Q: The target is a homing endonuclease LAGLIDADG domain-containing protein, with this sequence: MLSEDYIIGLVDGEGSFYVRLNEDIRRRNKVELKFSVKLRHQDKEILEELQKSFGCGKIYLQKDRRPNHTDCYRFEVNNKKDIAEKVIPFFEKNPPKIQSRKKDFDLFKQIADLSQMTELNMEKINLLKQEMHWGLAVYGKTVRTVGNQ

The starting minibinder is: DEEERELVQYIGESLLEFIQDEEVNFAGDPELFRKLAKRVKKAESIKDLFDIGIDFAENDLGNNEYLMQKIKEFFLDVVDEDDEELREYIENR

Backbone model:
Amino acid sequence: MLSEDYIIGLVDGEGSFYVRLNEDIRRRNKVELKFSVKLRHQDKEILEELQKSFGCGKIYLQKDRRPNHTDCYRFEVNNKKDIAEKVIPFFEKNPPKIQSRKKDFDLFKQIADLSQMTELNMEKINLLKQEMHWGLAVYGKTVRTVGNQ
Amino acid sequence: DEEERELVQYIGESLLEFIQDEEVNFAGDPELFRKLAKRVKKAESIKDLFDIGIDFAENDLGNNEYLMQKIKEFFLDVVDEDDEELREYIENR
């Protein structure tokens, strides 16, 4: 089993809290949530330990056809029950330490909570999702705002 | 049936956007995505679209298990809940 500090460090560097909003009328899953860690093919054992530590999630081979790139494995939790009962409680107790990652987790949690409601407030969820890109956009925006109106 | 053809085209376009958003990397080989788009435009059924997507992940991308799983999830989210035969086909593929 991986220590909590190790998992926090790994997720700070390699983790992803992902939200996709599906507005296509044929898609029933309007709010898609994923927590994932992708590592090079040779590091699959670390992902197996993550799976044991969380007690959920699946590990997939993700081929990379680009020249001079290696294949990866991806650990992913995208089941809303497991996200709510296993992923979110872990990071509430053990917040990511990198500010942008912590902000993304906090927003991911708020969206996850809203997505559990009987009636979805898609406007609020969309506003929160836009703030997730704000952490990354702040770096680009700060540089551009100096030269941009 | 024109309505069915329009539905298949709509889902096909949604599939192409979904695959791009799943971060399938076409850098260095944009021809793979172009080839996929051509096949998707010629699809005649939702089953054809599913088979095209799986063939892309399996054969063009060298057995990309992650994308195969995401494509299965996409179609299970789109296909009518009452279409037990197609849903079982997707789940068992």
């Amino acid at each position: 089993m991986l220590s909590e500090d190790y998992i926090i460090g790994l997720v700070d560097g390699e983790g992803s809290f992902y939200v996709r909003l599906n507005e296509d009328i044929r898609r029933r899953n309007k709010v898609e949530l994923k927590f994932s860690v992708k590592l090079r093919h040779q590091d699959k054992e670390i992902l197996e330990e993550l799976q044991k530590s969380f007690g959920c999630g699946k590990i997939y081979l993700q081929k990379d056809r680009r020249p001079n790139h290696t294949d990866c494995y991806r650990f992913e939790v995208n089941n809303k029950k497991d996200i709510a009962e296993k992923v979110i409680p872990f990071f509430e107790k053990n917040p990511p330490k990198i500010q942008s990652r912590k902000k993304d987790f906090d927003l991911f949690k708020q969206i996850a909570d809203l997505s559990q409601m009987t009636e979805l407030n898609m406007e609020k969820i969309n506003l929160l999702k836009q703030e997730m890109h704000w952490g990354l956009a702040v770096y680009g925006k700060t540089v551009r705002t100096v030269g941009n109106q | 049936d024109e309505e069915e053809r329009e539905l298949v085209q709509y889902i096909g376009e949604s599939l192409l956007e979904f695959i791009q958003d799943e971060e399938v990397n076409f850098a260095g080989d944009p021809e793979l995505f172009r080839k996929l788009a051509k096949r998707v435009k010629k699809a005649e059924s939702i089953k054809d679209l599913f088979d095209i997507g799986i063939d892309f992940a399996e054969n063009d991308l060298g057995n990309n298990e992650y994308l195969m799983q995401k494509i299965k999830e996409f179609f299970l989210d789109v296909v009518d809940e009452d279409d037990e035969e197609l849903r079982e086909y997707i789940e068992n593929r």

A: All structures and effects on binding described here come from computation, not from experiment.

Q: The first candidate is E65R, in binder helix 4. The glutamate rests against the target's L61 and hydrogen-bonds to its backbone. What does arginine do?

A: It is predicted to weaken binding. The backbone-to-backbone bond with L61 survives, but the side-chain bond and packing go. Arginine's side chain cannot accept hydrogen bonds as glutamate's does, which may explain the loss.

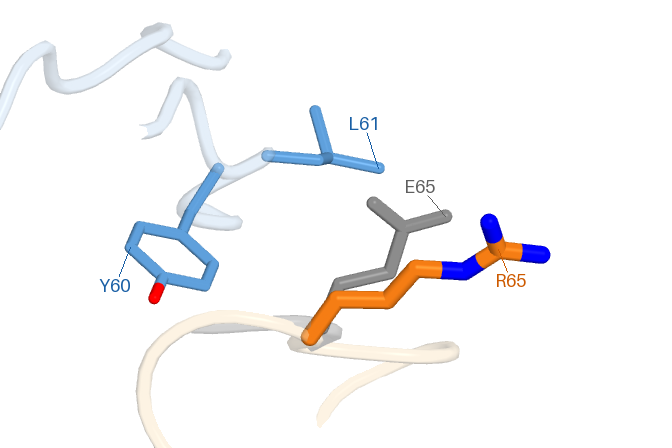
E65R beside target Y60 and L61, with the old side chain gray, the new one orange and target residues blue. The close-ups each come from a single predicted structure, whose polar contacts are dashed; the discussion ignores those that don't recur across predictions.

Q: On the same helix, K70 forms a salt bridge with the target's E76. What about K70D?

A: Predicted affinity decreases. Aspartate pairs with the target's K34, but sits near the like charge of E76, and the binder's E22 loses its own bridge to K34. The new pairing probably cannot cover those costs.

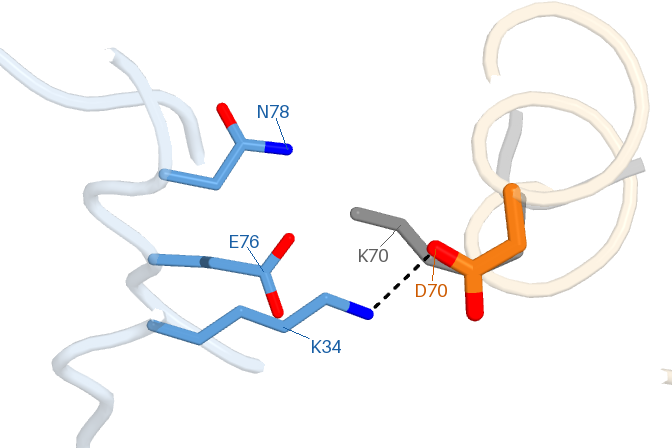
K70D with target K34, E76 and N78.

Q: Binder Y66 lies against the target's Y60, Q62, R74 and E76, hydrogen-bonds to K34 and E76, and pairs backbones with L61. How does Y66H fare?

A: It is a far poorer predicted binder, with no reliable placement on the target. The smaller, more polar ring presumably cannot supply both tyrosine's packing and its reach.

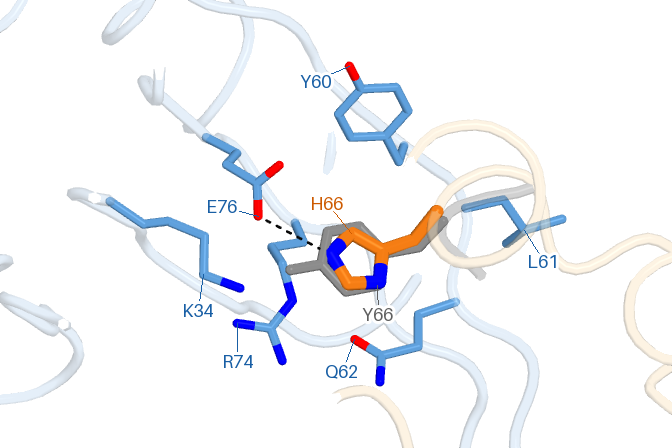
Y66H with target K34, Y60, L61, Q62, R74 and E76.

Q: In binder helix 1, E22 bridges to the target's R20 and K34, close to the acidic E32. What follows from E22A?

A: Predicted affinity is essentially unchanged. Alanine makes no lasting contact, but the neighboring binder E23 picks up K34, which may compensate. The working design keeps E22.

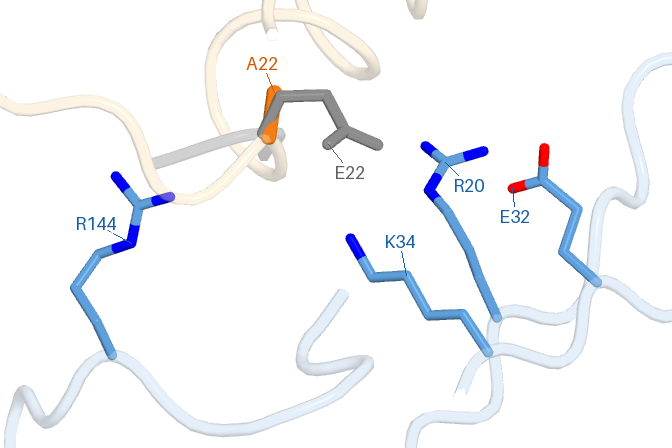
E22A with target R20, E32, K34 and R144.

Q: D77, in binder helix 4, nestles against the target's R27, R28 and N29, with a salt bridge to R27 and hydrogen bonds to the loop's backbone. And D77Y?

A: Predicted affinity decreases sharply, and no dependable bound structure emerges. A bulky, neutral ring seems a poor substitute for a compact carboxylate that matches this loop's charge and backbone.

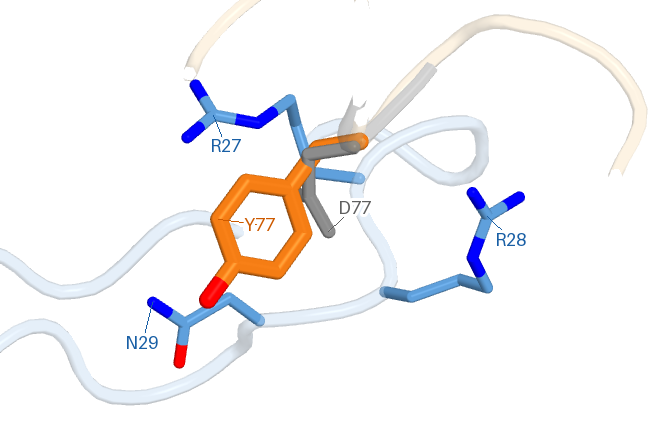
D77Y, laid onto the earlier design's pose, with target R27, R28 and N29.

Q: Back at binder Y66, which both packs and hydrogen-bonds, Y66F removes only the hydroxyl. What happens?

A: This candidate is a poorer predicted binder, though less severely so than Y66H. The ring still lies against the target's Y60, Q62 and R74, but the bonds to K34 and E76 vanish. Together, the variants suggest that ring and hydroxyl both contribute.

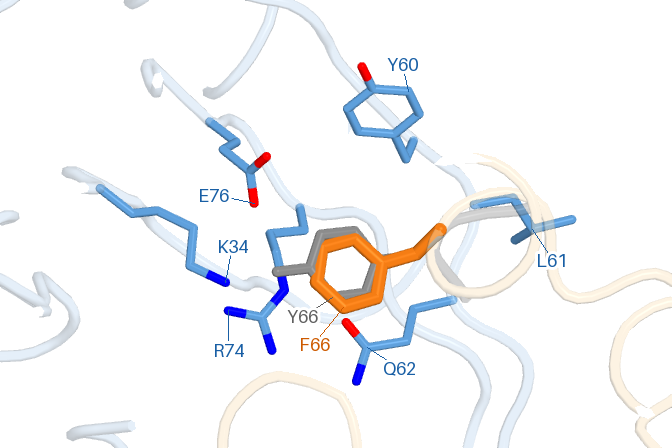
Y66F with target K34, Y60, L61, Q62, R74 and E76.

Q: E73, in binder helix 4, hydrogen-bonds to the target's N78 but sits near the like-charged E32. What does E73K bring?

A: The change is predicted to weaken binding. Lysine touches N78 without the hydrogen bond, and binder K70 now lies near the target's K34. Losing the bond and adding positive charge to a basic region probably outweigh any relief from repulsion.

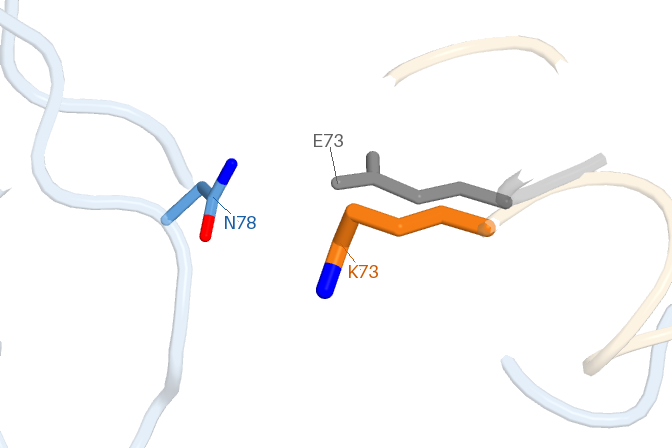
E73K with target N78.

Q: N63, in the binder loop before helix 4, only grazes the target's L61 and K63. What about N63Y?

A: It is a better predicted binder and becomes the working design. Tyrosine makes equally scant contact, so local interactions do not explain the gain. Farther away, binder Y10 gains packing and a hydrogen bond with the target's I25, perhaps reflecting a small shift in how the binder sits.

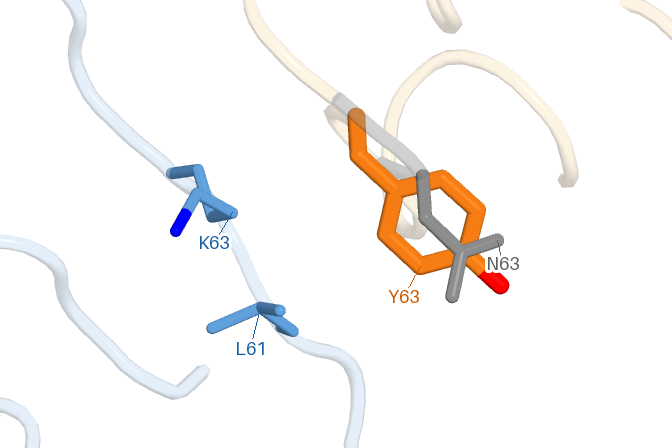
N63Y with target L61 and K63.

Q: The binder's own L61, in helix 3, just brushes the target's K63 and R65. How does L61S compare?

A: Predicted affinity stays about level, so leucine remains. Serine is just as marginal. Binder Y63 gains a backbone bond to the target's K63 while Y66 loses its own to the target's L61, possibly an even trade.

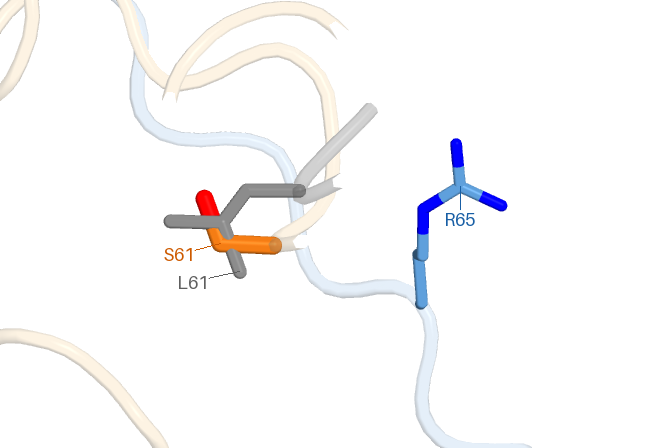
Binder L61S with target R65.

Q: Binder N64, in the loop beside Y63, leans on the target's Q62. What does N64D do?

A: Predicted affinity increases, and the working design now carries N63Y/N64D. Aspartate keeps the Q62 contact, packs against the target's K63 and hydrogen-bonds to its backbone. A carboxylate is a good acceptor, and its charge plausibly suits this basic loop.

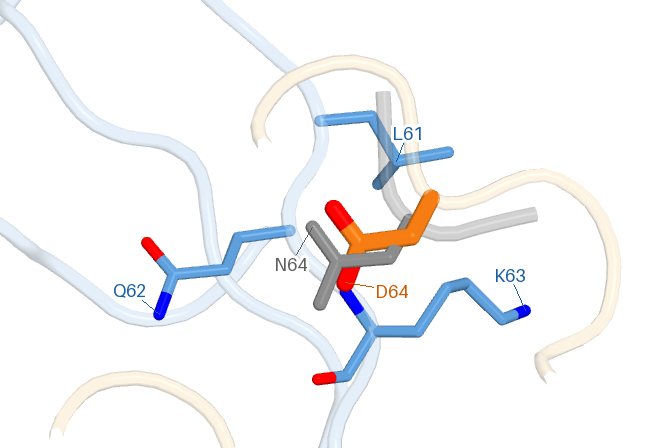
N64D with target L61, Q62 and K63.

Q: Q69, in binder helix 4, rests on the target's Y60. What is the effect of Q69V?

A: It neither strengthens nor weakens predicted binding appreciably, and is not carried forward. Valine also rests on Y60, suggesting that this contact does not need an amide.

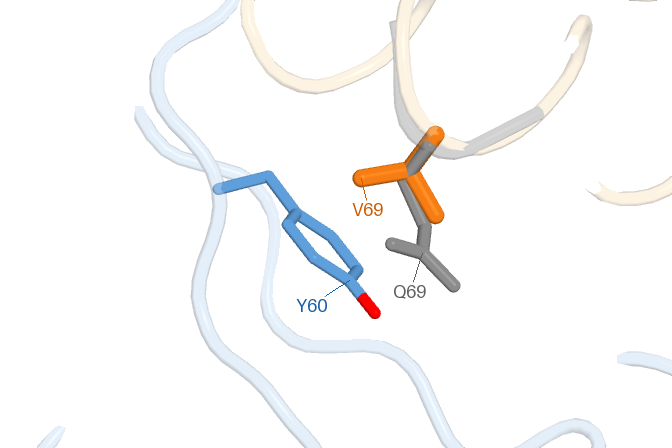
Q69V with target Y60.

Q: F26, in binder helix 1, has no consistent contact with the target. And F26Y?

A: The candidate is a comparable predicted binder, so phenylalanine stays. Tyrosine finds no steady partner either. Binder N25 gains contacts with the target's D64 and R65, without evident benefit.

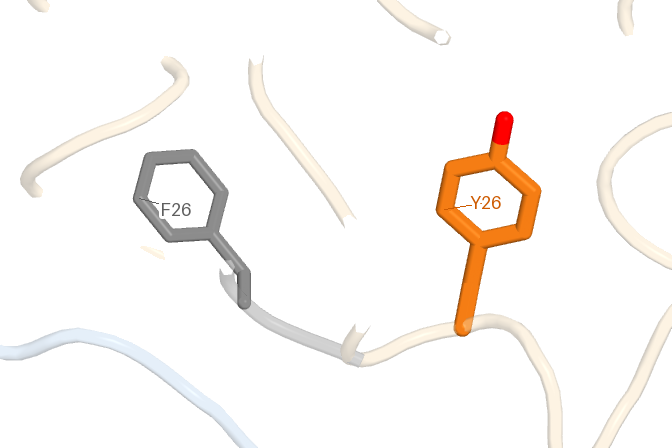
F26Y, with the old binder laid onto the new pose and no target residue close enough to draw.

Q: In the working design, S14 of helix 1 no longer touches the target steadily. What comes of S14N?

A: Predicted affinity holds roughly steady, and serine is retained. Asparagine does hydrogen-bond to the target's D24, but such a bond may merely replace one with water.

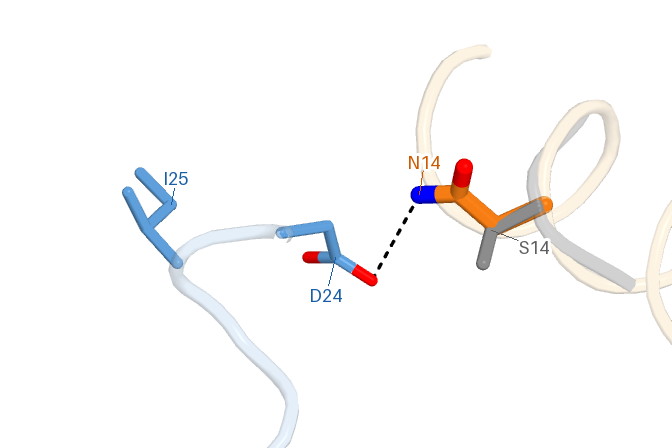
S14N with target D24 and I25.

Q: F74, in binder helix 4, lies against the target's R27. How does F74Y fare?

A: Predicted binding is much the same, and F74 stays. Tyrosine keeps the R27 contact, so the shared ring probably does the work, with little for the hydroxyl to add.

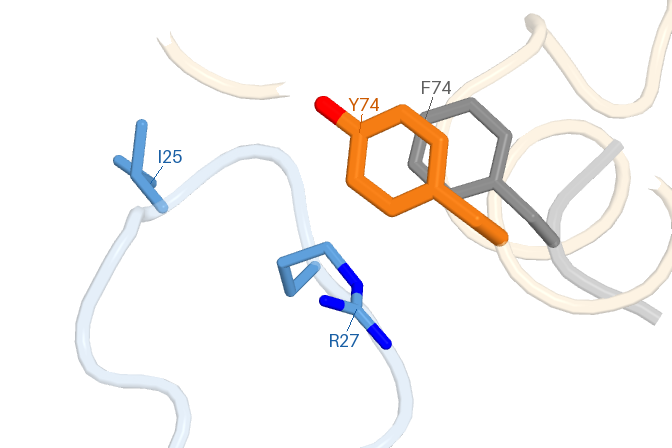
F74Y with target I25 and R27.

Q: Binder D77 still holds the target's loop from R27 to N29 through charge, packing and hydrogen bonds. What about D77K?

A: It is predicted to weaken binding. Lysine keeps its backbone bond to R28 and touches N29, but the salt bridge and side-chain hydrogen bonds disappear. As with D77Y, the missing carboxylate is the likely cause.

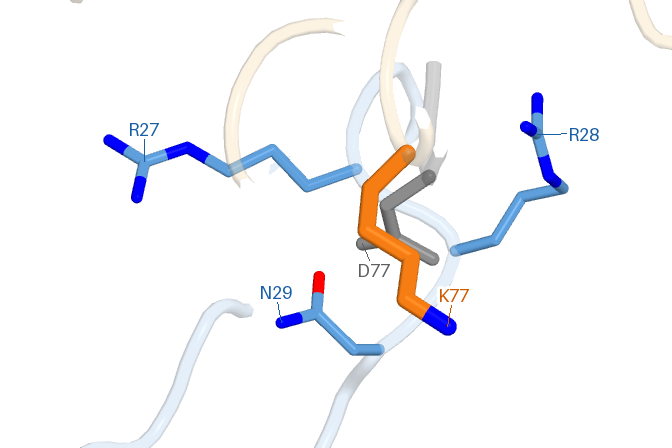
D77K with target R27, R28 and N29.

Q: N25, in binder helix 1, has no regular partner on the target in the working design. What does N25G give?

A: Predicted affinity barely moves, so the change is left out. Glycine's backbone bonds to the target's Q62, while binder F18 loses contact with R20, and the effects may cancel.

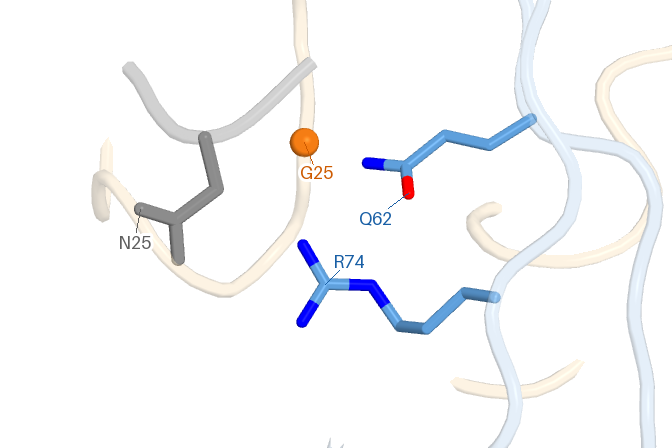
N25G with target Q62 and R74.

Q: Which design is best overall?

A: N63Y/N64D, a far better predicted binder than the start, with a confidently modelled interface. Its sequence is: DEEERELVQYIGESLLEFIQDEEVNFAGDPELFRKLAKRVKKAESIKDLFDIGIDFAENDLGYDEYLMQKIKEFFLDVVDEDDEELREYIENR

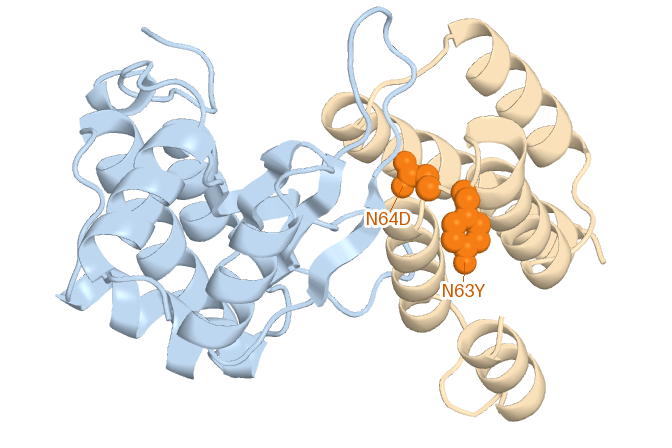
The final complex, with the target pale blue, the binder pale orange and the side chains that differ from the start as orange spheres.

Q: What does this target want from a binder?

A: The predictions favor an interface carried by helix 4. Tyrosine at binder position 66 supplies a ring against the target's Y60, Q62 and R74, and a hydroxyl for K34 and E76. Aspartate at 77 fits the loop from R27 to N29. Acidic side chains at 64, 65 and 73 hydrogen-bond to the target's K63 backbone, L61 backbone and N78 respectively, while lysine at 70 pairs with E76. Tyrosine is favored at 63, for unclear reasons.

Binder positions 14, 22, 25, 26, 61, 69 and 74 tolerate the substitutions tried, without predicted gain. The predictions argue against positive charge at 65, 73 or 77, negative charge at 70, a bulky ring at 77, and trimming the tyrosine at 66.